# Editing a minibinder against a Dellaglioa IrrE-like protein

The target was the IrrE N-terminal-like domain-containing protein from Dellaglioa.

Target sequence: MSMYLEIKDTLLSIAAKNNITVIENEMLTADNPDIAVINNRGILMNVNASTDVSYLYRMAHELSHILYGDSDSQTAYQFSPYSRKKEEINAHRNAIKLLMSIQMPTNPNTFMEYYNVPEWLLSDVEREFKKQLD

Starting minibinder: MDDFDDDDEEIEELLEEERYVKEMIATLEAMKPHIEKSGGSASREQKERALRLVRAALKTLYELLPAIEEALREAEERRRRR

Predicted structure:
Amino acid sequence: MSMYLEIKDTLLSIAAKNNITVIENEMLTADNPDIAVINNRGILMNVNASTDVSYLYRMAHELSHILYGDSDSQTAYQFSPYSRKKEEINAHRNAIKLLMSIQMPTNPNTFMEYYNVPEWLLSDVEREFKKQLD
Amino acid sequence: MDDFDDDDEEIEELLEEERYVKEMIATLEAMKPHIEKSGGSASREQKERALRLVRAALKTLYELLPAIEEALREAEERRRRR
């Protein structure tokens, strides 16, 4: 089984264990975002999304809104690779942590390249990499 | 942006929350017709599940707007009384 499929299966297993519905949708336009709906514990992934950020990273990000997000702040989130809003930043950080816990990268740059992580998050990837080495 | 006090900061935060909720409503409303009219490969059940999720999110967001507006009125009243 490919590394891609192993990581995806693990993310879907985490979702199932946490009662999170994952819907992979091919009907949306390229400019529609992925979304997480907190109260309904569901994420809608846009298979057609035009962003360069990898599908697995985006899935981990939306899952992180439900797994680790502050339920009092928002009822739904949309994926934004460049938003610096606090909840979106937290979802990025938790997605990085989650993905590294599933499969530790060789180094931070390998992680950045595999997932096409937005460059402004490089310091967060480096920090998490150091944490998980120990 | 430089001359906030505590009441003005609270009001600004509520206005930003209101703006975000309105943006999310607009985004979800724009997504609905693409899900509904699908000529793609998704099954009918997958389309119905996606629509249920989007509608549930919209219901909550539409309920949140009057709560934010009430909080804004209360914050503005508190500022006037100080």

Every structure and binding verdict below was predicted by computation rather than measured.

## I35V

In the starting design, the first baseline, binder I35 on helix 1 rested against target L28. Relative to the baseline, I35V was predicted to bind about the same, and it was not kept. Valine only grazed target L28 and L44, so losing one methyl group apparently cost little.

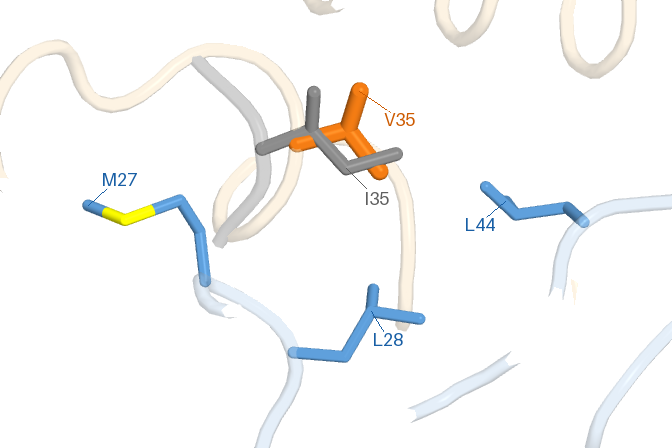
I35V near target M27, L28 and L44, with the old side chain gray, the new one orange and target residues blue. Dashes in these pictures mark polar contacts in a single prediction; the description keeps to bonds found in a majority of the models.

## E23D+M24I

On binder helix 1, E23 had no lasting target contact, while M24 lay against target A76, Y77 and Q78. Upon E23D+M24I, the complex was predicted to form less readily. Isoleucine kept methionine's partners and aspartate brushed target Q78. Binder Y20 moved its hydrogen bond from the backbone of target A76 to that of Q78, and binder T27 also bonded to Q78. These contacts did not explain the decline.

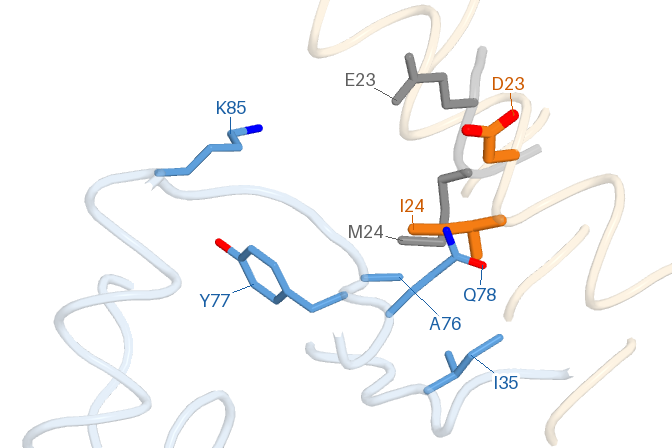
E23D+M24I near target A76, Y77 and Q78.

## S41H

S41, in the binder's loop, hydrogen-bonded to target E26. The computed verdict on S41H was neutral for binding, and serine stayed. Histidine lost the bond and only skimmed target E26 and M27, suggesting that this bond contributed little.

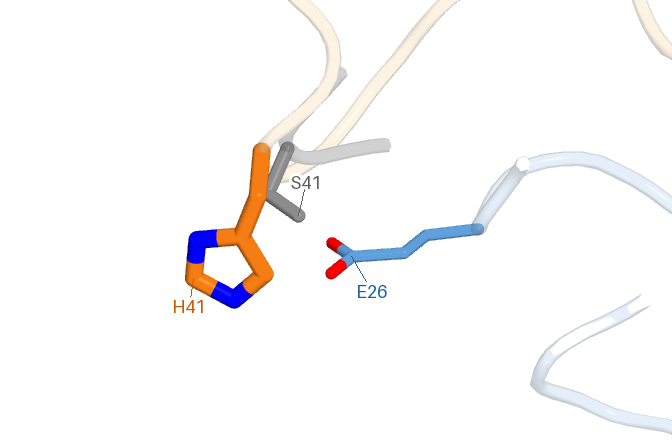
S41H beside target E26.

## E23P+L53A

Binder E23 had no steady partner, whereas L53 on helix 2 sat among target I23, V37, N40 and G42. In silico, this mutant's affinity declined sharply from the baseline, and it could not be placed reliably. Alanine may have left a hydrophobic patch uncovered, or proline may have disturbed helix 1.

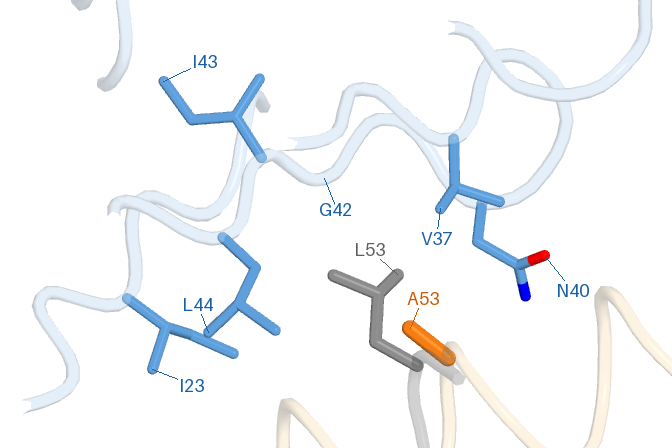
L53A overlaid on the baseline pose, among target I23, V37, N40, G42, I43 and L44.

## H34N+A56I

Binder H34 on helix 1 leaned on target T29, and binder A56 on helix 2 grazed target N40. Our model suggested that H34N+A56I hindered recognition of the target. No trustworthy arrangement emerged, so neither edit could be blamed from its contacts.

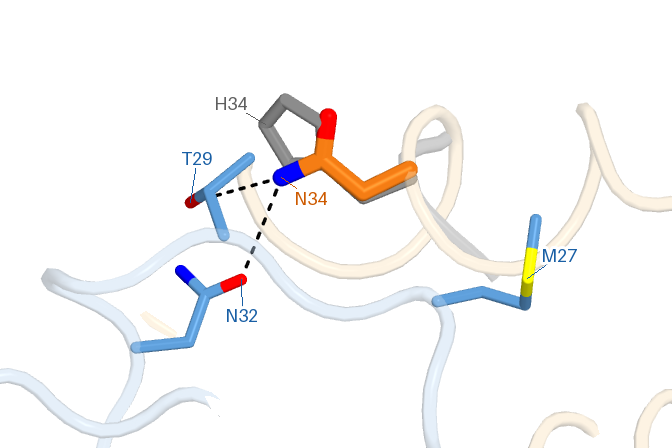
H34N near target M27, T29 and N32.

## T27W+S38L

Binder T27 on helix 1 touched target P33, and S38 in the binder's loop touched target M27. Relative to the baseline, T27W+S38L was predicted to bind far worse. Its placement was uncertain. Both edits added bulk where small residues already reached the target, so crowding was a possible cause.

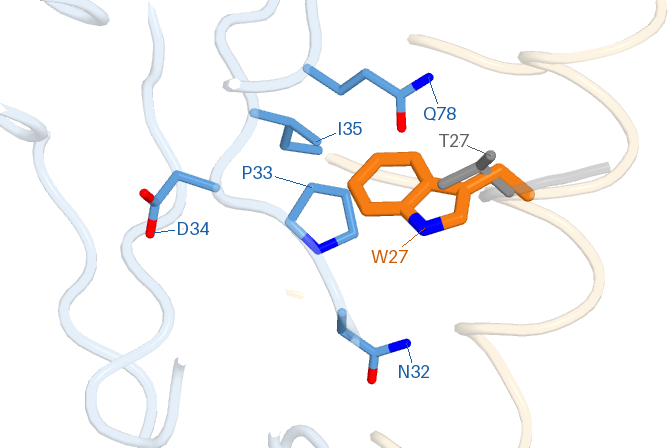
T27W overlaid on the baseline pose, near target N32, P33, D34 and I35.

## Y20R+L28H

On binder helix 1, Y20 lay against target Q74 and hydrogen-bonded to the backbone of target A76, while binder L28 covered target I35. Upon Y20R+L28H, the complex was predicted to form far less readily, with no dependable pose. A more polar histidine may have suited the target's isoleucine poorly, though losing the tyrosine could also have been responsible.

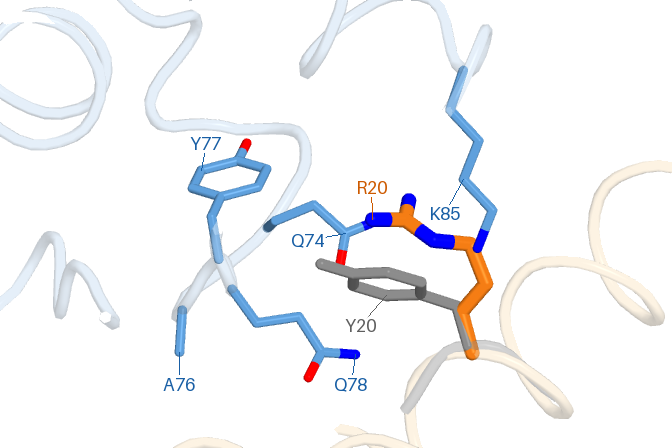
Y20R overlaid on the baseline pose, near target Q74, A76, Y77 and K85.

## A57N

Binder A57 on helix 2 sat against target V37. The computed verdict on A57N was strongly destabilizing for binding. The new contacts could not be assigned, but a larger, polar amide probably fitted badly where a methyl group had met valine.

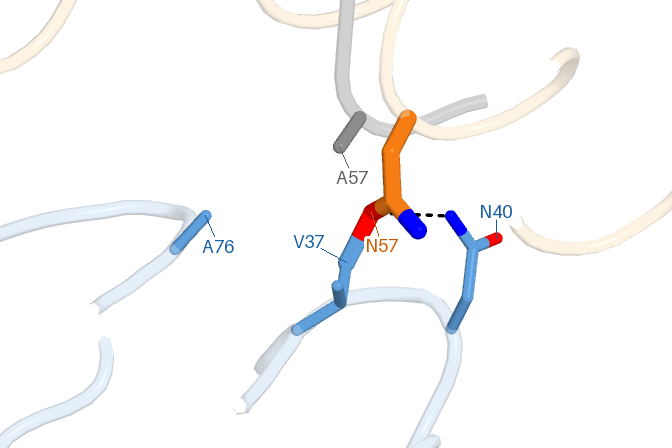
A57N near target V37, N40 and A76.

## H34Q

Binder H34 rested on target T29 in the still unchanged baseline. In silico, the H34Q mutant's affinity improved, and it became the baseline. Glutamine lay against target L28 and hydrogen-bonded to target N32 and to both the backbone and side chain of target T29. Its flexible amide, able to donate and accept hydrogen bonds, probably suited this loop and reached farther than asparagine could. The pose also shifted, parting binder Y20 from target Q74 and A76, and binder T60 from target T75.

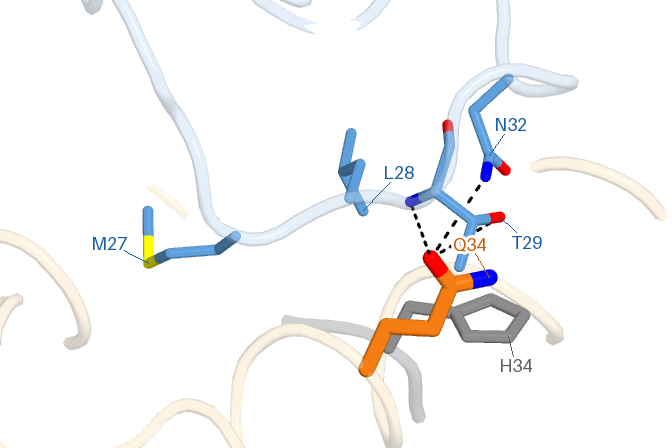
H34Q near target L28, T29 and N32.

## Q46K+A50S

On binder helix 2, Q46 lightly touched target M27, and binder A50 skimmed target I23, M27 and L44. Our model suggested that Q46K+A50S enhanced recognition of the target, and both edits joined the baseline. Lysine lay along target I23 and M27, hydrogen-bonded to the backbone of target E24 and formed a salt bridge with target E26. Serine hydrogen-bonded to target N25. Both replaced loose contacts with specific polar ones, so either could have helped.

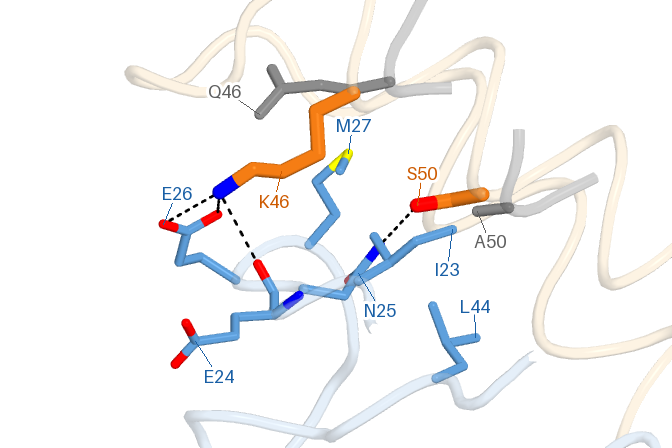
Q46K+A50S along target I23, E24, N25, E26 and M27.

## K46Y

Binder K46 engaged target I23, E24, E26 and M27. Relative to the baseline, K46Y was predicted to bind far worse. Tyrosine kept only a faint contact with target I23. This single edit suggested that the site favored lysine's flexible hydrocarbon stem and positive tip, which a rigid, neutral ring could not replace.

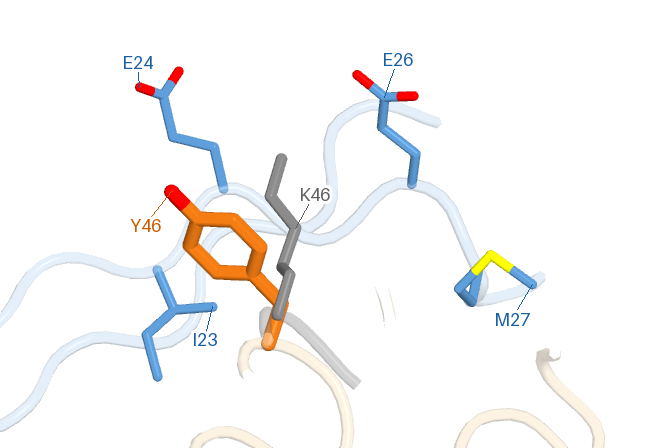
K46Y near target I23, E24, E26 and M27.

## Q34A+A56L

Binder Q34 touched target L28 and bonded to target T29 and N32, while binder A56 grazed target N40. Upon Q34A+A56L, the complex was predicted to form less readily. Alanine scarcely reached target N32, and leucine settled against target N40. Binder M24 and K46 gained packing with target A76 and E24, respectively. The lost hydrogen bonds probably outweighed these additions.

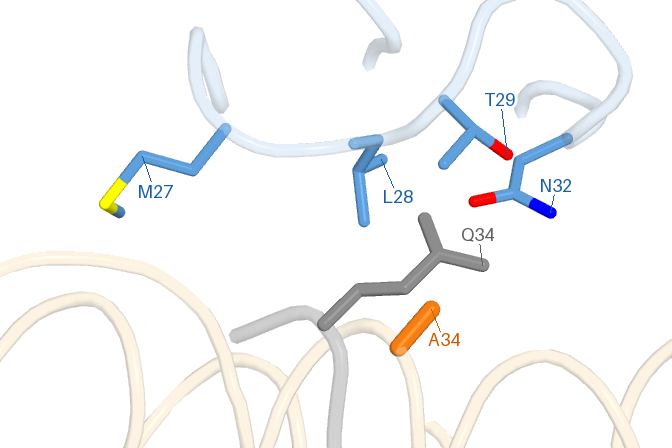
Q34A near target L28, T29 and N32.

## E17K+Q34R

Binder E17 on helix 1 formed a salt bridge with target R84, and binder Q34 held target L28, T29 and N32. The computed verdict on E17K+Q34R was strongly destabilizing for binding. Lysine merely brushed target Q74. Arginine still bonded to target T29 and N32 and added a salt bridge with target D31, but lacked glutamine's packing and backbone bond. Reversing the charge that faced target R84 was a plausible cause, though it was not isolated.

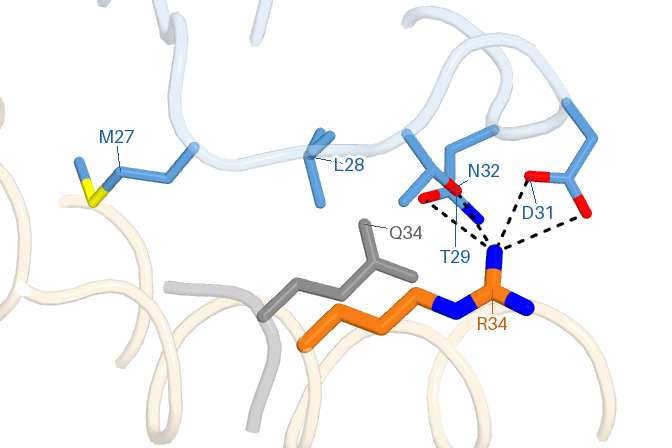
Q34R near target L28, T29, D31 and N32.

## E17G+E23P

Binder E17 paired with target R84, while binder E23 still had no steady partner. In silico, this mutant's affinity declined from the baseline. Glycine only grazed target F79, P81 and R84, and proline made no lasting contact. Farther along, binder Q34 lost its packing on target L28 and its bonds to the side chains of target T29 and N32. Besides removing a salt bridge, these two helix-weakening residues may have loosened helix 1.

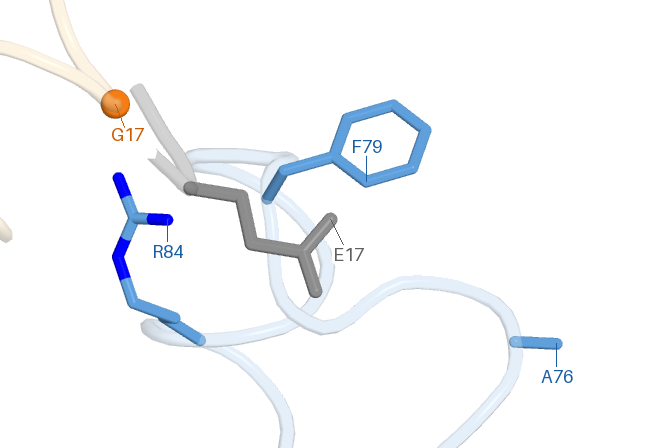
E17G near target A76, F79 and R84.

## V21T+L28Y

On binder helix 1, V21 had no lasting target contact and L28 covered target I35. Our model suggested that V21T+L28Y enhanced recognition of the target, and both edits joined the baseline. Threonine likewise found no partner, tyrosine stayed on target I35, and binder L14 now met target P81. A broad ring may have covered the isoleucine better, but an indirect effect of threonine was also possible.

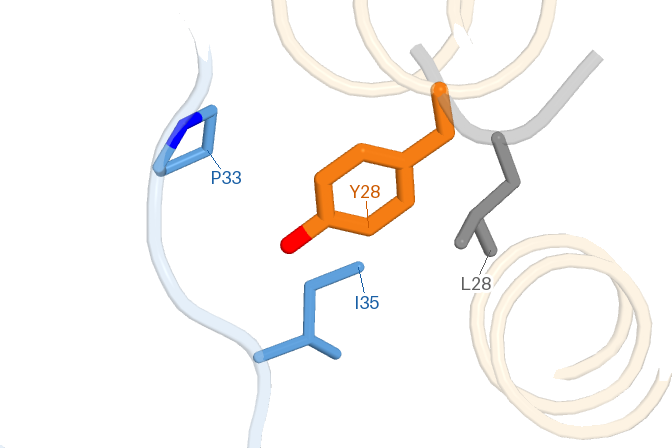
L28Y near target P33 and I35.

## E17D+I35T

Binder E17 lay against target R84 in a salt bridge, and binder I35 touched target M27 and L28. Relative to the baseline, E17D+I35T was predicted to bind far worse. Aspartate had no steady contact, and threonine kept only target M27. Binder L14, E16 and M31 also parted from target P81, K85 and I35, respectively. Aspartate was probably too short despite its matching charge, and polar threonine may have weakened the hydrophobic packing.

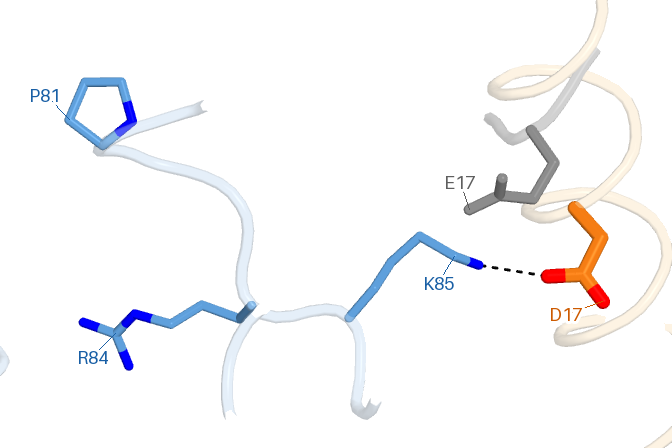
E17D near target P81, R84 and K85.

## K47R+R79L

On binder helix 2, K47 rested on target M27, while binder R79 had no lasting target contact. Upon K47R+R79L, the complex was predicted to form about as readily, and neither edit was kept. Arginine only skimmed target M27, leucine found no partner, and binder M31 left target P33. These changes apparently mattered little on balance.

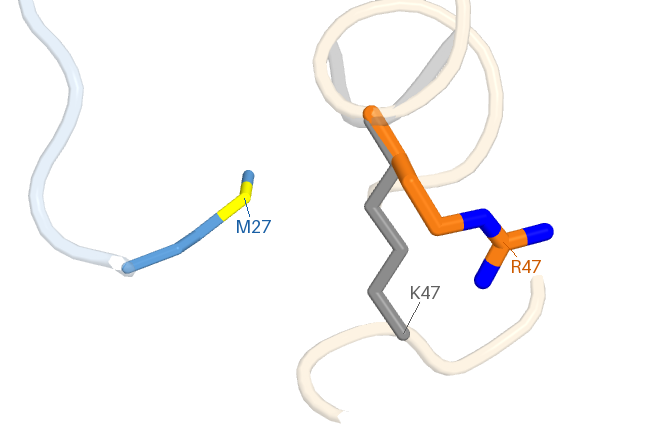
K47R beside target M27.

## V21T+L28Y+H34Q+Q46K+A50S

The best design carried these five edits. It was predicted to bind far better than the start, and its interface was modeled with confidence.

Final sequence: MDDFDDDDEEIEELLEEERYTKEMIATYEAMKPQIEKSGGSASREKKERSLRLVRAALKTLYELLPAIEEALREAEERRRRR

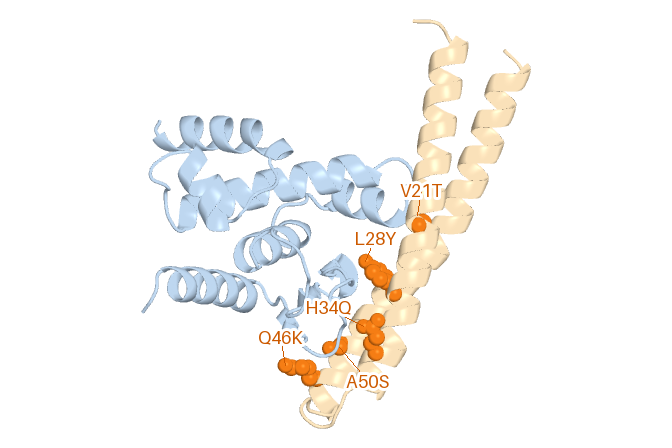
The final complex, with the target pale blue, the binder pale orange and side chains that differ from the start as orange spheres.

## What the predictions favored

Along the target stretch from I23 to N32, the predictions favored long side chains that could both pack and make polar bonds. The clearest evidence supported binder Q34, bonded to target T29 and N32, and binder K46, paired with target E26. Binder S50 added a bond to target N25, though it was never tested alone.

The favored hydrophobic center set binder Y28 and M31 on target I35, binder I35 on target M27 and L28, and binder L53 on target I23, V37 and L44. Binder E17 and E16 supplied negative charge to target R84 and K85, with glutamate's length apparently useful at position 17. Binder L14, L64, I68 and A71 covered target F79 through Y82, but were never varied.

Single edits argued against tyrosine at binder position 46 and, in the starting pose, asparagine at 57. Less conclusively, paired edits argued against shortening binder residues 17, 34 or 53, reversing the charge at 17, adding bulk at 27 and 38, making 35 polar, and placing glycine or proline in helix 1.